# Reshaping a helical minibinder against SigW

The starting design was a 78-residue minibinder with two helices lying against the ECF RNA polymerase sigma factor SigW from a Verrucomicrobiota bacterium. All structures and binding outcomes here are predictions from modeled complexes, not measurements.

Target sequence: MTTKAQEVALDRLLVDRFKQGDESAFNEIVSRYWDRIYSMVNQLLRNSQDAEEVTQDAFIRAHRGLVNFRGEAAFSTWLYQIATNLARNRYWYWWRRKRDHTVSFDQPLNSESDCTLADLIPAEVETPEDATVTREFVNRIADGMEKLGAKHREILILRNVKNLSYEEIAVILNISVGTVKSRIARARENLRELLGEEFQ

Starting binder: SKLLKKLLKKFKKQRDRVKKEMEEKLAEVEDEANDTDDEDDKEKLKKELRRIKREGEVKLDMLSMIISAIEIMLEAQQ

Structure prediction before any mutation:
């Protein structure tokens, strides 16, 4: 396993190599981050085609902008900022046109496989009743995440899935740390309300 | 909360299993790619590596979200 400090050091080396004219360093950056960026964007947009397009655009913009990257934030934070801004723009584009972004439990999680939310259910089956309860719980979480406001879903993904600090999230979203804290608290409360009726 | 704690344990175990399975599949395909000299066959194996990485990352992130939702629910019950 690579530690966060080791990842930061490798990112710095790759960025320096790219700035010195080594294009292969950028290919290595793409290899390191593509799937992480795709997965985050797919959770934000819940549409695998849009996620693929936004991920491609994020790396195109990173390539153009890397010469101006000064290292004031970690490279990964800067890349997440680009991707989050693009995902937010894509979401608002569809919202303004009133398009349906609903995702079902049985839809593939990405365009290249048949993997669905059902595939995530633990294989340990104690009883048919336990399996049914577990499936219903996963469905409720998926539904709750879809019904959660876009800003709240965004900040929970950044905080709870990508494990970014409050300070990193503040940079990514261009908001104060105080706003990060309050938005996370509100997002957690809203998710509890969406999920909690049957588990109270 | 007994149900939530049980589910939390099960989903954490599932996340570990998915991670291990992904790492094993990647190692298998990487070994095959290292033993292959044909450039077309190598490119096919590189595509397979990308597919395995993407599927694994998506699964692990979704499992992390499920685990987080359970933890959020458990906090309210304390």
């Amino acid at each position: 396993m690579t530690t966060k400090a080791q990842e930061v050091a490798l990112d710095r080396l790759l960025v320096d190599r790219f700035k010195q004219g080594d294009e292969s360093a950028f290919n290595e950056i793409v290899s390191r981050y593509w799937d992480r960026i795709y997965s985050m964007v797919n959770q934000l947009l819940r549409n695998s085609q849009d996620a693929e397009e936004v991920t491609q655009d994020a790396f195109i913009r990173a390539h153009r902008g890397l010469v101006n990257f000064r290292g004031e934030a970690a490279f990964s934070t800067w890349l997440y900022q680009i991707a989050t801004n693009l995902a937010r723009n894509r979401y608002w584009y569809w919202w303004r046109r009133k398009r349906d972004h609903t995702v079902s439990f049985d839809q593939p999680l990405n365009s290249e496989s048949d993997c669905t939310l059902a595939d995530l259910i633990p294989a340990e089956v104690e009883t048919p009743e336990d399996a049914t309860v577990t499936r219903e719980f996963v469905n409720r979480i998926a539904d709750g995440m879809e019904k959660l406001g876009a800003k709240h879903r965004e900040i929970l993904i950044l905080r709870n899935v990508k494990n970014l600090s409050y300070e990193e999230i503040a940079v990514i979203l261009n908001i104060s740390v105080g706003t990060v804290k309050s938005r996370i608290a509100r997002a957690r409360e809203n998710l509890r309300e969406l999920l909690g009726e049957e588990f109270q | 909360s007994k149900l939530l704690k049980k589910l939390l344990k099960k989903f954490k175990k599932q996340r570990d299993r998915v991670k291990k399975e992904m790492e094993e599949k990647l190692a298998e395909v990487e070994d095959e790619a290292n033993d292959t000299d044909d450039e077309d066959d190598k490119e096919k194996l590189k595509k397979e590596l990308r597919r395995i990485k993407r599927e694994g990352e998506v699964k692990l992130d979704m499992l992390s979200m499920i685990i987080s939702a359970i933890e959020i629910m458990l906090e309210a019950q304390q």

The binder's first helix rested on target P122, T134 and F137. Its second ran from target D35 and S39, past L120 and V161, to R188 and R192. Each mutant was made from the baseline, the best design up to that point.

## Q14W, R50M and S64T

Binder Q14 lay against target P122, R50 grazed target D35, and S64 rested on target V161. The three replacements yielded a binder predicted to grip more firmly than the start, and it became the baseline.

W14 spread across target I121, P122, V125, E126 and T134, whereas M50 found no steady partner and T64 made only glancing contact. The broad indole covering that loop is the likeliest explanation, though it was not tested alone.

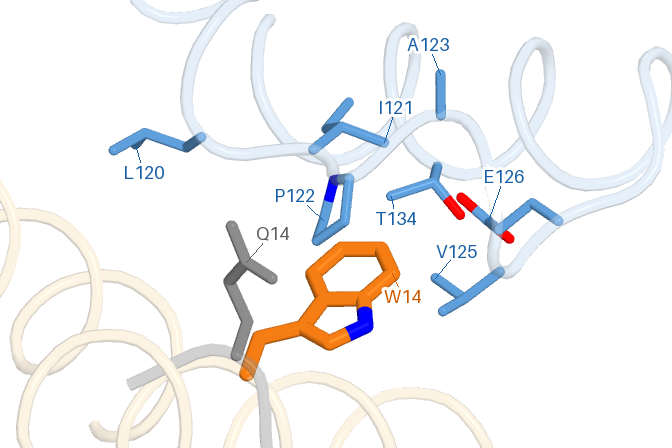
Q14W near target I121, P122, V125, E126 and T134, with the old side chain gray, the new one orange and target residues blue. The close-ups each come from a single predicted structure, whose polar contacts are dashed; the discussion ignores those that don't recur across predictions.

## R54H, E57K and D61L

Binder R54 paired with target D35 and E112. E57 and D61 both formed salt bridges to target K162, and D61 also hydrogen-bonded to target S39 and Q43. This mutant was predicted to underperform the baseline badly.

H54 only brushed the target, K57 had no steady contact, and L61 kept just target V161. Removing so many polar interactions together probably caused the drop.

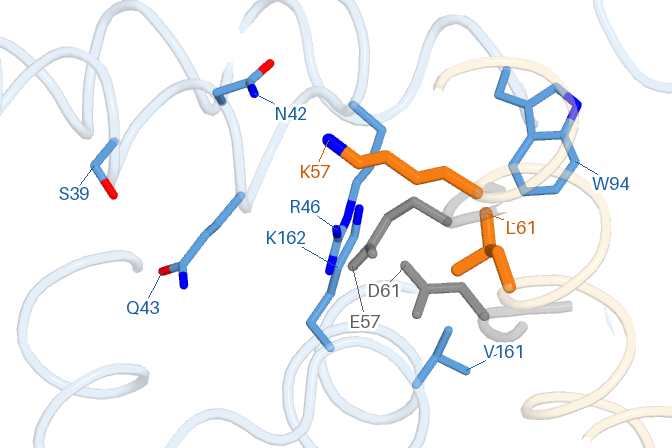
D61L and E57K near target S39, Q43, V161 and K162.

## L4V, R17P and D61E

Binder L4 touched target F137 and F199, R17 paired with target E124, and D61 held its polar network. The sequence containing these replacements was predicted to bind far more loosely.

V4 kept only F137, and P17 lost the salt bridge. E61 still reached target K162 but gave up the hydrogen bonds, suggesting that charge alone is insufficient there. Proline could also have disturbed the first helix, so the cause is uncertain.

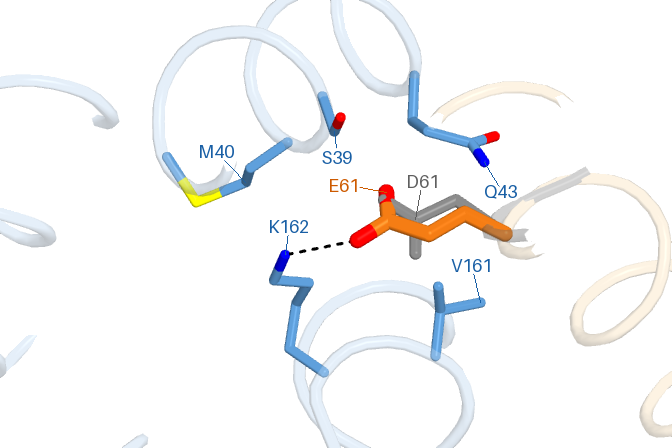
D61E near target S39, Q43, V161 and K162.

## K53Y and E57Q

Binder K53 skimmed target S31 and D35, while E57 lay against target D35 and R36 and paired with K162. The replacements gave a weaker predicted grip than the baseline.

Y53 settled against D35, but Q57 made only faint contacts. Either that looser fit or the loss of a positive charge near the acidic D35 might have mattered.

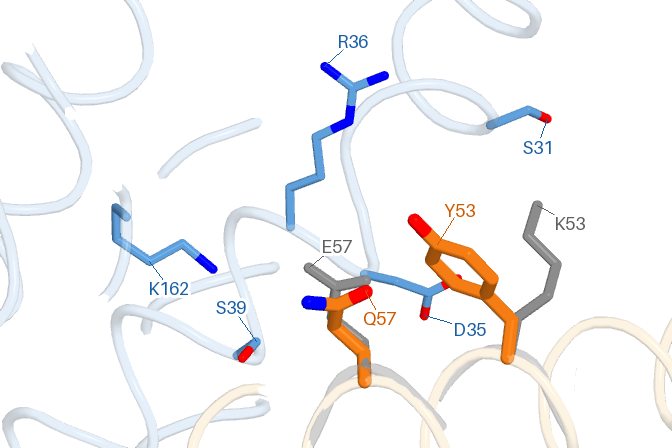
E57Q and K53Y near target S31, D35, R36 and K162.

## L7K, R54S and E57N

Binder L7 sat on target F137, R54 touched target Y38 and paired with D35 and E112, and E57 paired with target K162. In the prediction, this mutant performed like the baseline, which was retained.

K7 still lay on F137, S54 hardly reached the target, and N57 hydrogen-bonded to target D35 and S39. The salt bridges at 54 and 57 therefore looked dispensable, at least in this combination.

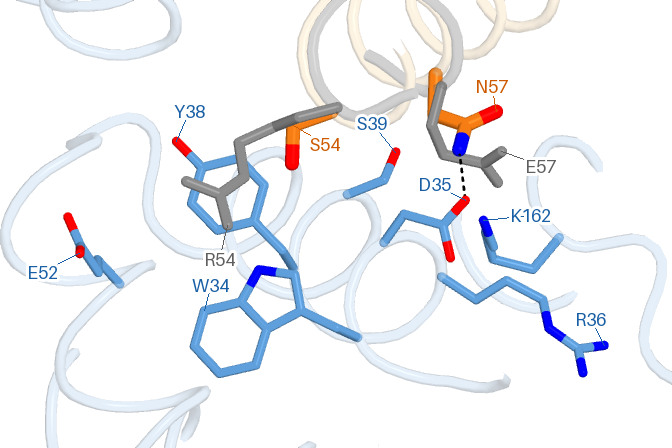
E57N and R54S near target W34, D35, Y38, S39 and K162.

## M62N and M65L

Binder M62 contacted target L109, L117 and L120, and M65 contacted target M145. The sequence with both replacements was predicted to bind more tightly and became the baseline.

N62 hydrogen-bonded to target Q43 and R46 while still touching L117. L65 nestled among target L117, M145 and V161. A small amide plausibly suits the polar edge of this patch and leucine its oily center, but their contributions were not separated.

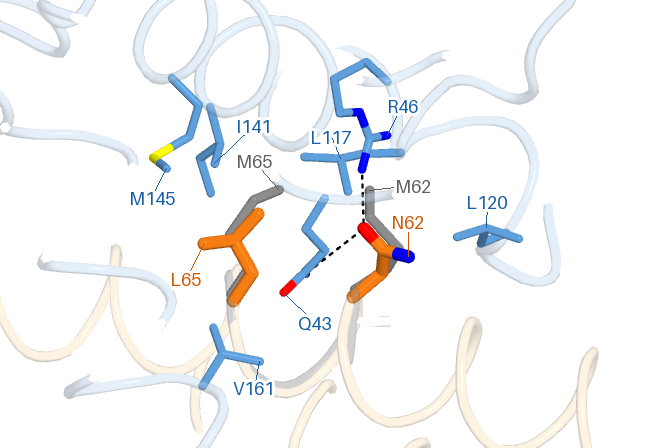
M62N and M65L near target Q43, R46, L117, M145 and V161.

## K53Y, D61G and M73W

Binder K53 grazed target D35, D61 linked target S39, Q43 and K162, and M73 rested on target L195 and F199. These replacements yielded a binder expected to hold less firmly.

W73 touched target F137 and L195 and hydrogen-bonded to the backbone of G196, while Y53 stayed marginal. G61 lost the polar network, and binder E57 also let go of K162. Those losses, together with glycine's poor helix propensity, may have outweighed the tryptophan's contacts.

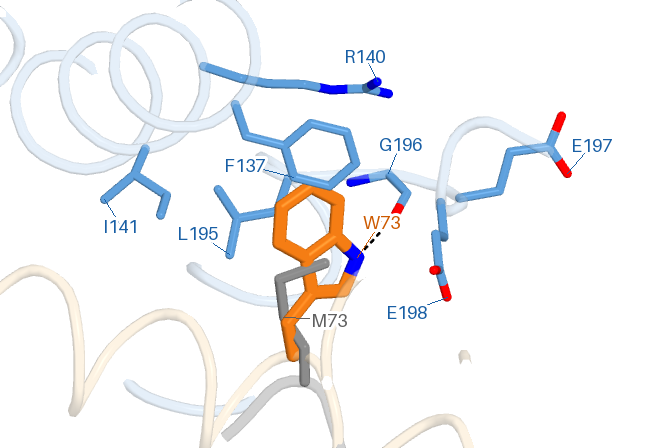
M73W near target F137, L195 and G196.

## I70Y and Q77Y

Binder I70 lay on target F137, and Q77 had no steady partner. The double mutant was computed to underperform the baseline.

Y70 reached both F137 and I141 on the target, but binder I66 lost its contact with I141, and Y77 stayed unengaged. The larger ring at 70 may have displaced its neighbor instead of filling empty space.

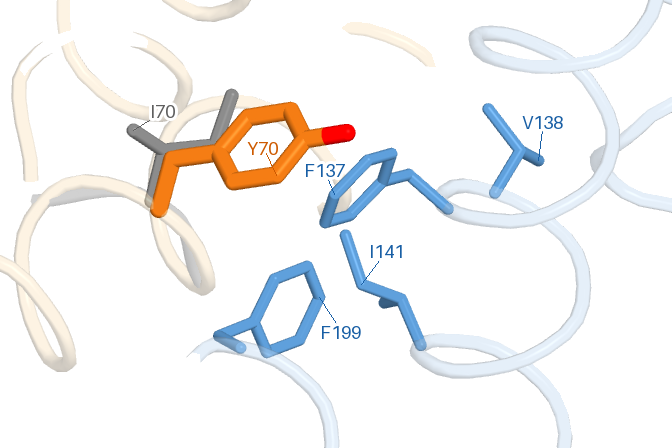
I70Y near target F137, V138 and I141.

## L7M and T64I

Binder L7 rested on target F137, and T64 lightly touched target N160 and V161. Predicted tightness was essentially unchanged by these replacements, so the baseline stood.

M7 extended to target V133 and T134, and I64 settled on V161. Meanwhile binder I66 lost target I141, and binder S68 lost its hydrogen bond to target N160. The gains and losses may have canceled.

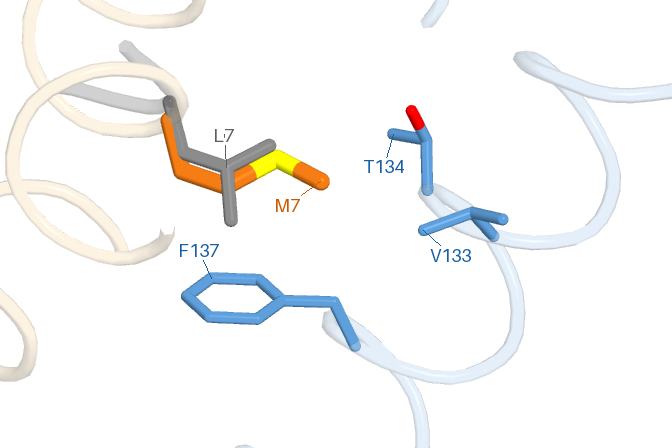
L7M near target V133, T134 and F137.

## R54V, L63Y and A76G

Binder R54 touched target Y38 and paired with E52, L63 lay on target I121, and A76 on target R192. The three replacements gave a firmer predicted grip and were carried forward.

V54 fitted against target D35 and Y38, and binder M50 now reached target S31 and W34. Y63 lay on target L120 and hydrogen-bonded to its backbone, while G76 hardly touched R192. A compact valine may have let that stretch of helix seat more closely, although the tyrosine could also have contributed.

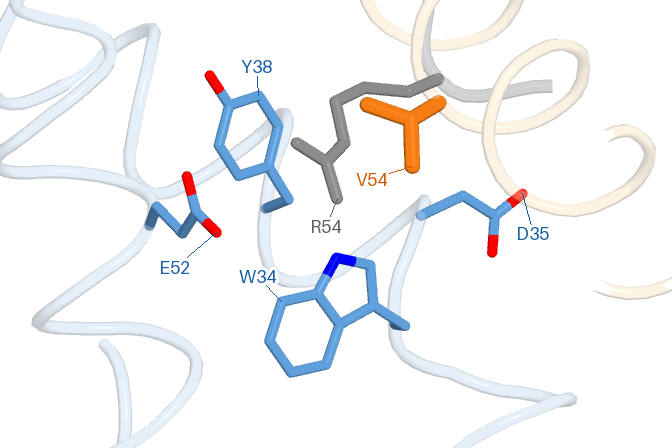
R54V near target W34, D35, Y38 and E52.

## D61L, I72E and G76E

Binder D61 bonded to target S39 and K162, I72 lay along target R188 and R192, and G76 grazed R192. This mutant fell far below the baseline in the prediction.

The new glutamates did find partners, E72 pairing with target R159 and R188, and E76 with R188 and R192. L61, however, touched S39 and Q43 without any polar bond. As in the earlier D61L mutant, a hydrocarbon in this polar site seems costly, and exposed salt bridges may offer little compensation.

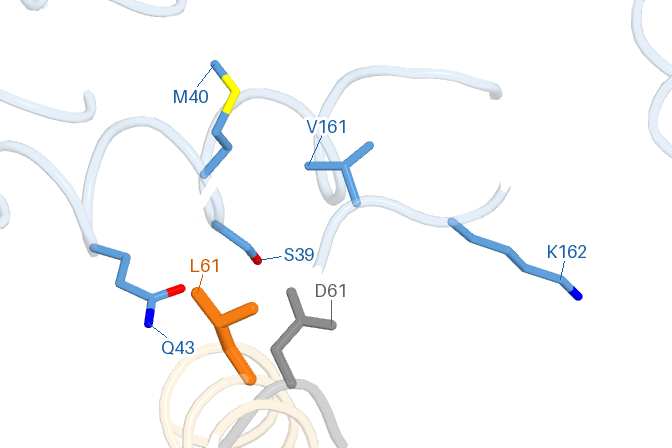
D61L near target S39, Q43, V161 and K162.

## S1E and N62F

Binder S1 had no steady contact, while N62 hydrogen-bonded to target Q43 and touched L117 and L120. The sequence containing both replacements was predicted to bind much more loosely.

E1 merely brushed target F199, making position 62 the stronger suspect. F62 contacted target L109, L117 and L120, as the original methionine had, but lost the bond to Q43. Despite the nearby leucines, this site appears to prefer a small polar group.

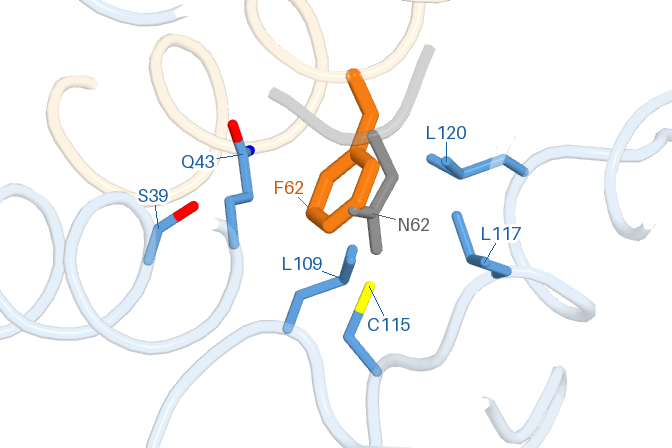
N62F near target Q43, L109, L117 and L120.

## L7F, L65M and M73Q

Binder L7 touched target F137, L65 sat among target L117, M145 and V161, and M73 touched target F137 and L195. The resulting binder was expected to grip about as firmly as the baseline, and was not kept.

F7 added target T134, and Q73 hydrogen-bonded to the backbone of target G196. M65 retained all of leucine's partners, hinting that the earlier gain from M62N and M65L owed more to the asparagine.

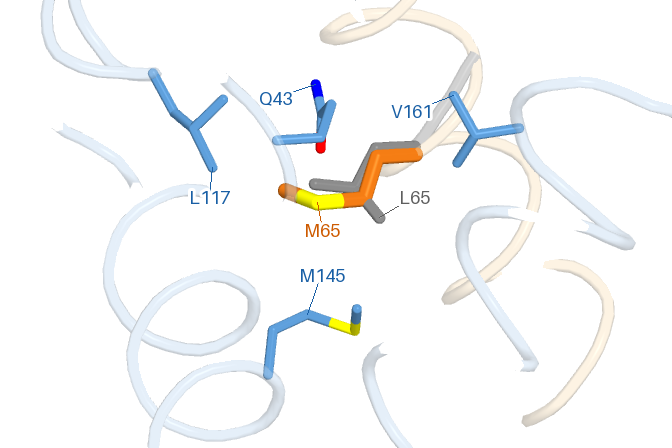
L65M near target L117, M145 and V161.

## M50R, S68A and I70T

Binder M50 lay on target S31 and W34, S68 hydrogen-bonded to the backbone of target N160, and I70 touched target F137. This mutant was predicted to perform like the baseline, which stayed.

R50 disengaged, A68 kept contact without the hydrogen bond, and T70 still touched F137. Neither the methionine contacts nor the serine hydroxyl seemed essential.

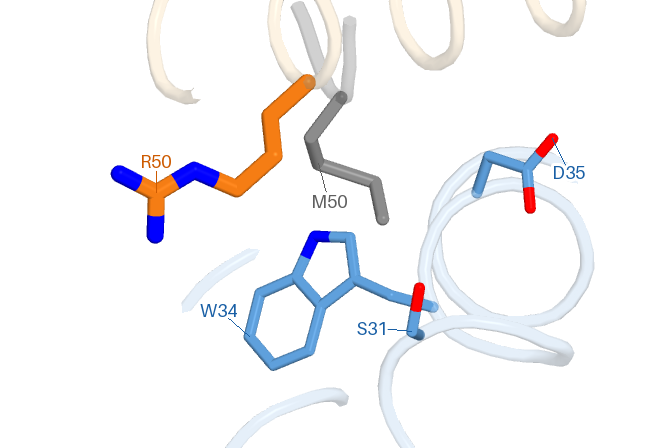
M50R near target S31, W34 and D35.

## K53R and I72L

Binder K53 rested on target D35, and I72 on target R188 and R192. The sequence with these conservative replacements bound with about the same modeled tightness and was set aside.

R53 paired with D35 and hydrogen-bonded to the backbone of target S31, while L72 added target L191. Binder S68 lost its bond to target N160, but the contacts do not clearly explain why the additions brought no benefit.

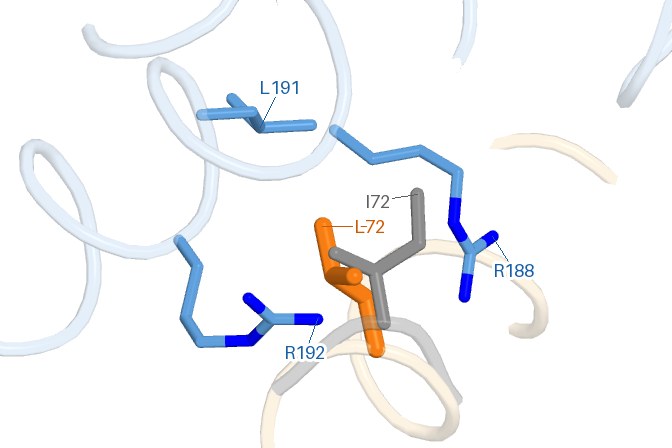
I72L near target R188, L191 and R192.

## L3M, E57K and Y63F

Binder L3 touched target F199, E57 paired with target K162 while lying near the like-charged D35, and Y63 bonded to the backbone of target L120. These replacements left the predicted grip about equal, and the baseline remained.

M3 only grazed target V133, and F63 stayed on L120 without the hydrogen bond. K57 kept contact with target D35, R36 and S39, apparently trading repulsion from D35 for repulsion from K162. This tolerance points toward D61L as the main liability in the earlier mutant containing E57K.

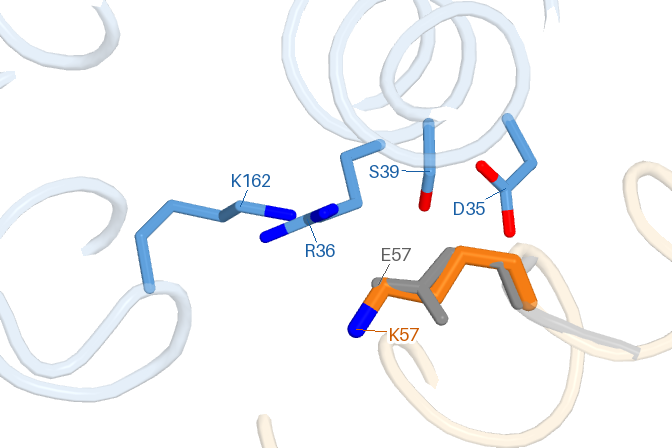
E57K near target D35, R36, S39 and K162.

## The final design and what the predictions favor

The best design carried Q14W, R50M, R54V, M62N, L63Y, S64T, M65L and A76G. It was predicted to bind far better than the start, with a confidently modeled interface.

Final binder: SKLLKKLLKKFKKWRDRVKKEMEEKLAEVEDEANDTDDEDDKEKLKKELMRIKVEGEVKLDNYTLIISAIEIMLEGQQ

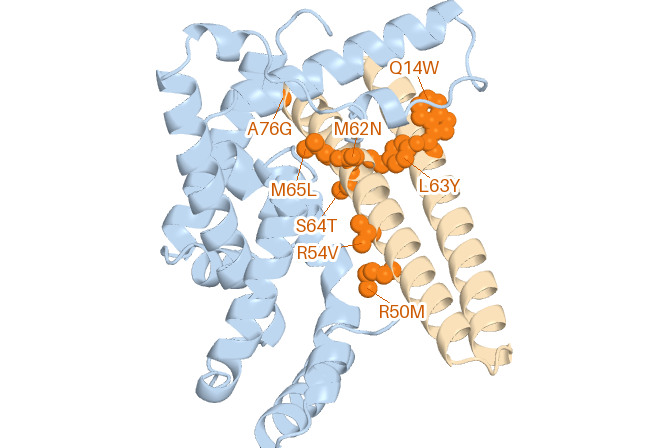
The final complex, with the target pale blue, the binder pale orange and side chains that differ from the start shown as orange spheres.

The predictions favor a short, polar pair at the heart of the second helix: binder D61 against target S39 and K162, and binder N62 against target Q43. Every mutant that replaced either fared worse, though always alongside other replacements.

Around that pair, they favor a broad aromatic at binder 14 over the target's P122 loop, a compact residue at 54 beside target Y38, an aromatic at 63 on target L120, and leucine or methionine at 65 among target L117, M145 and V161. These preferences are inferred from grouped replacements. Binder positions 7, 50, 57, 64 and 68 appeared more forgiving.

The predictions argue against leucine, glycine or even glutamate at binder 61, and against phenylalanine at 62. More tentatively, they disfavor tyrosine at 53 or 70 and proline within the first helix. Extra salt bridges to the target's arginines did not rescue a design that had lost D61.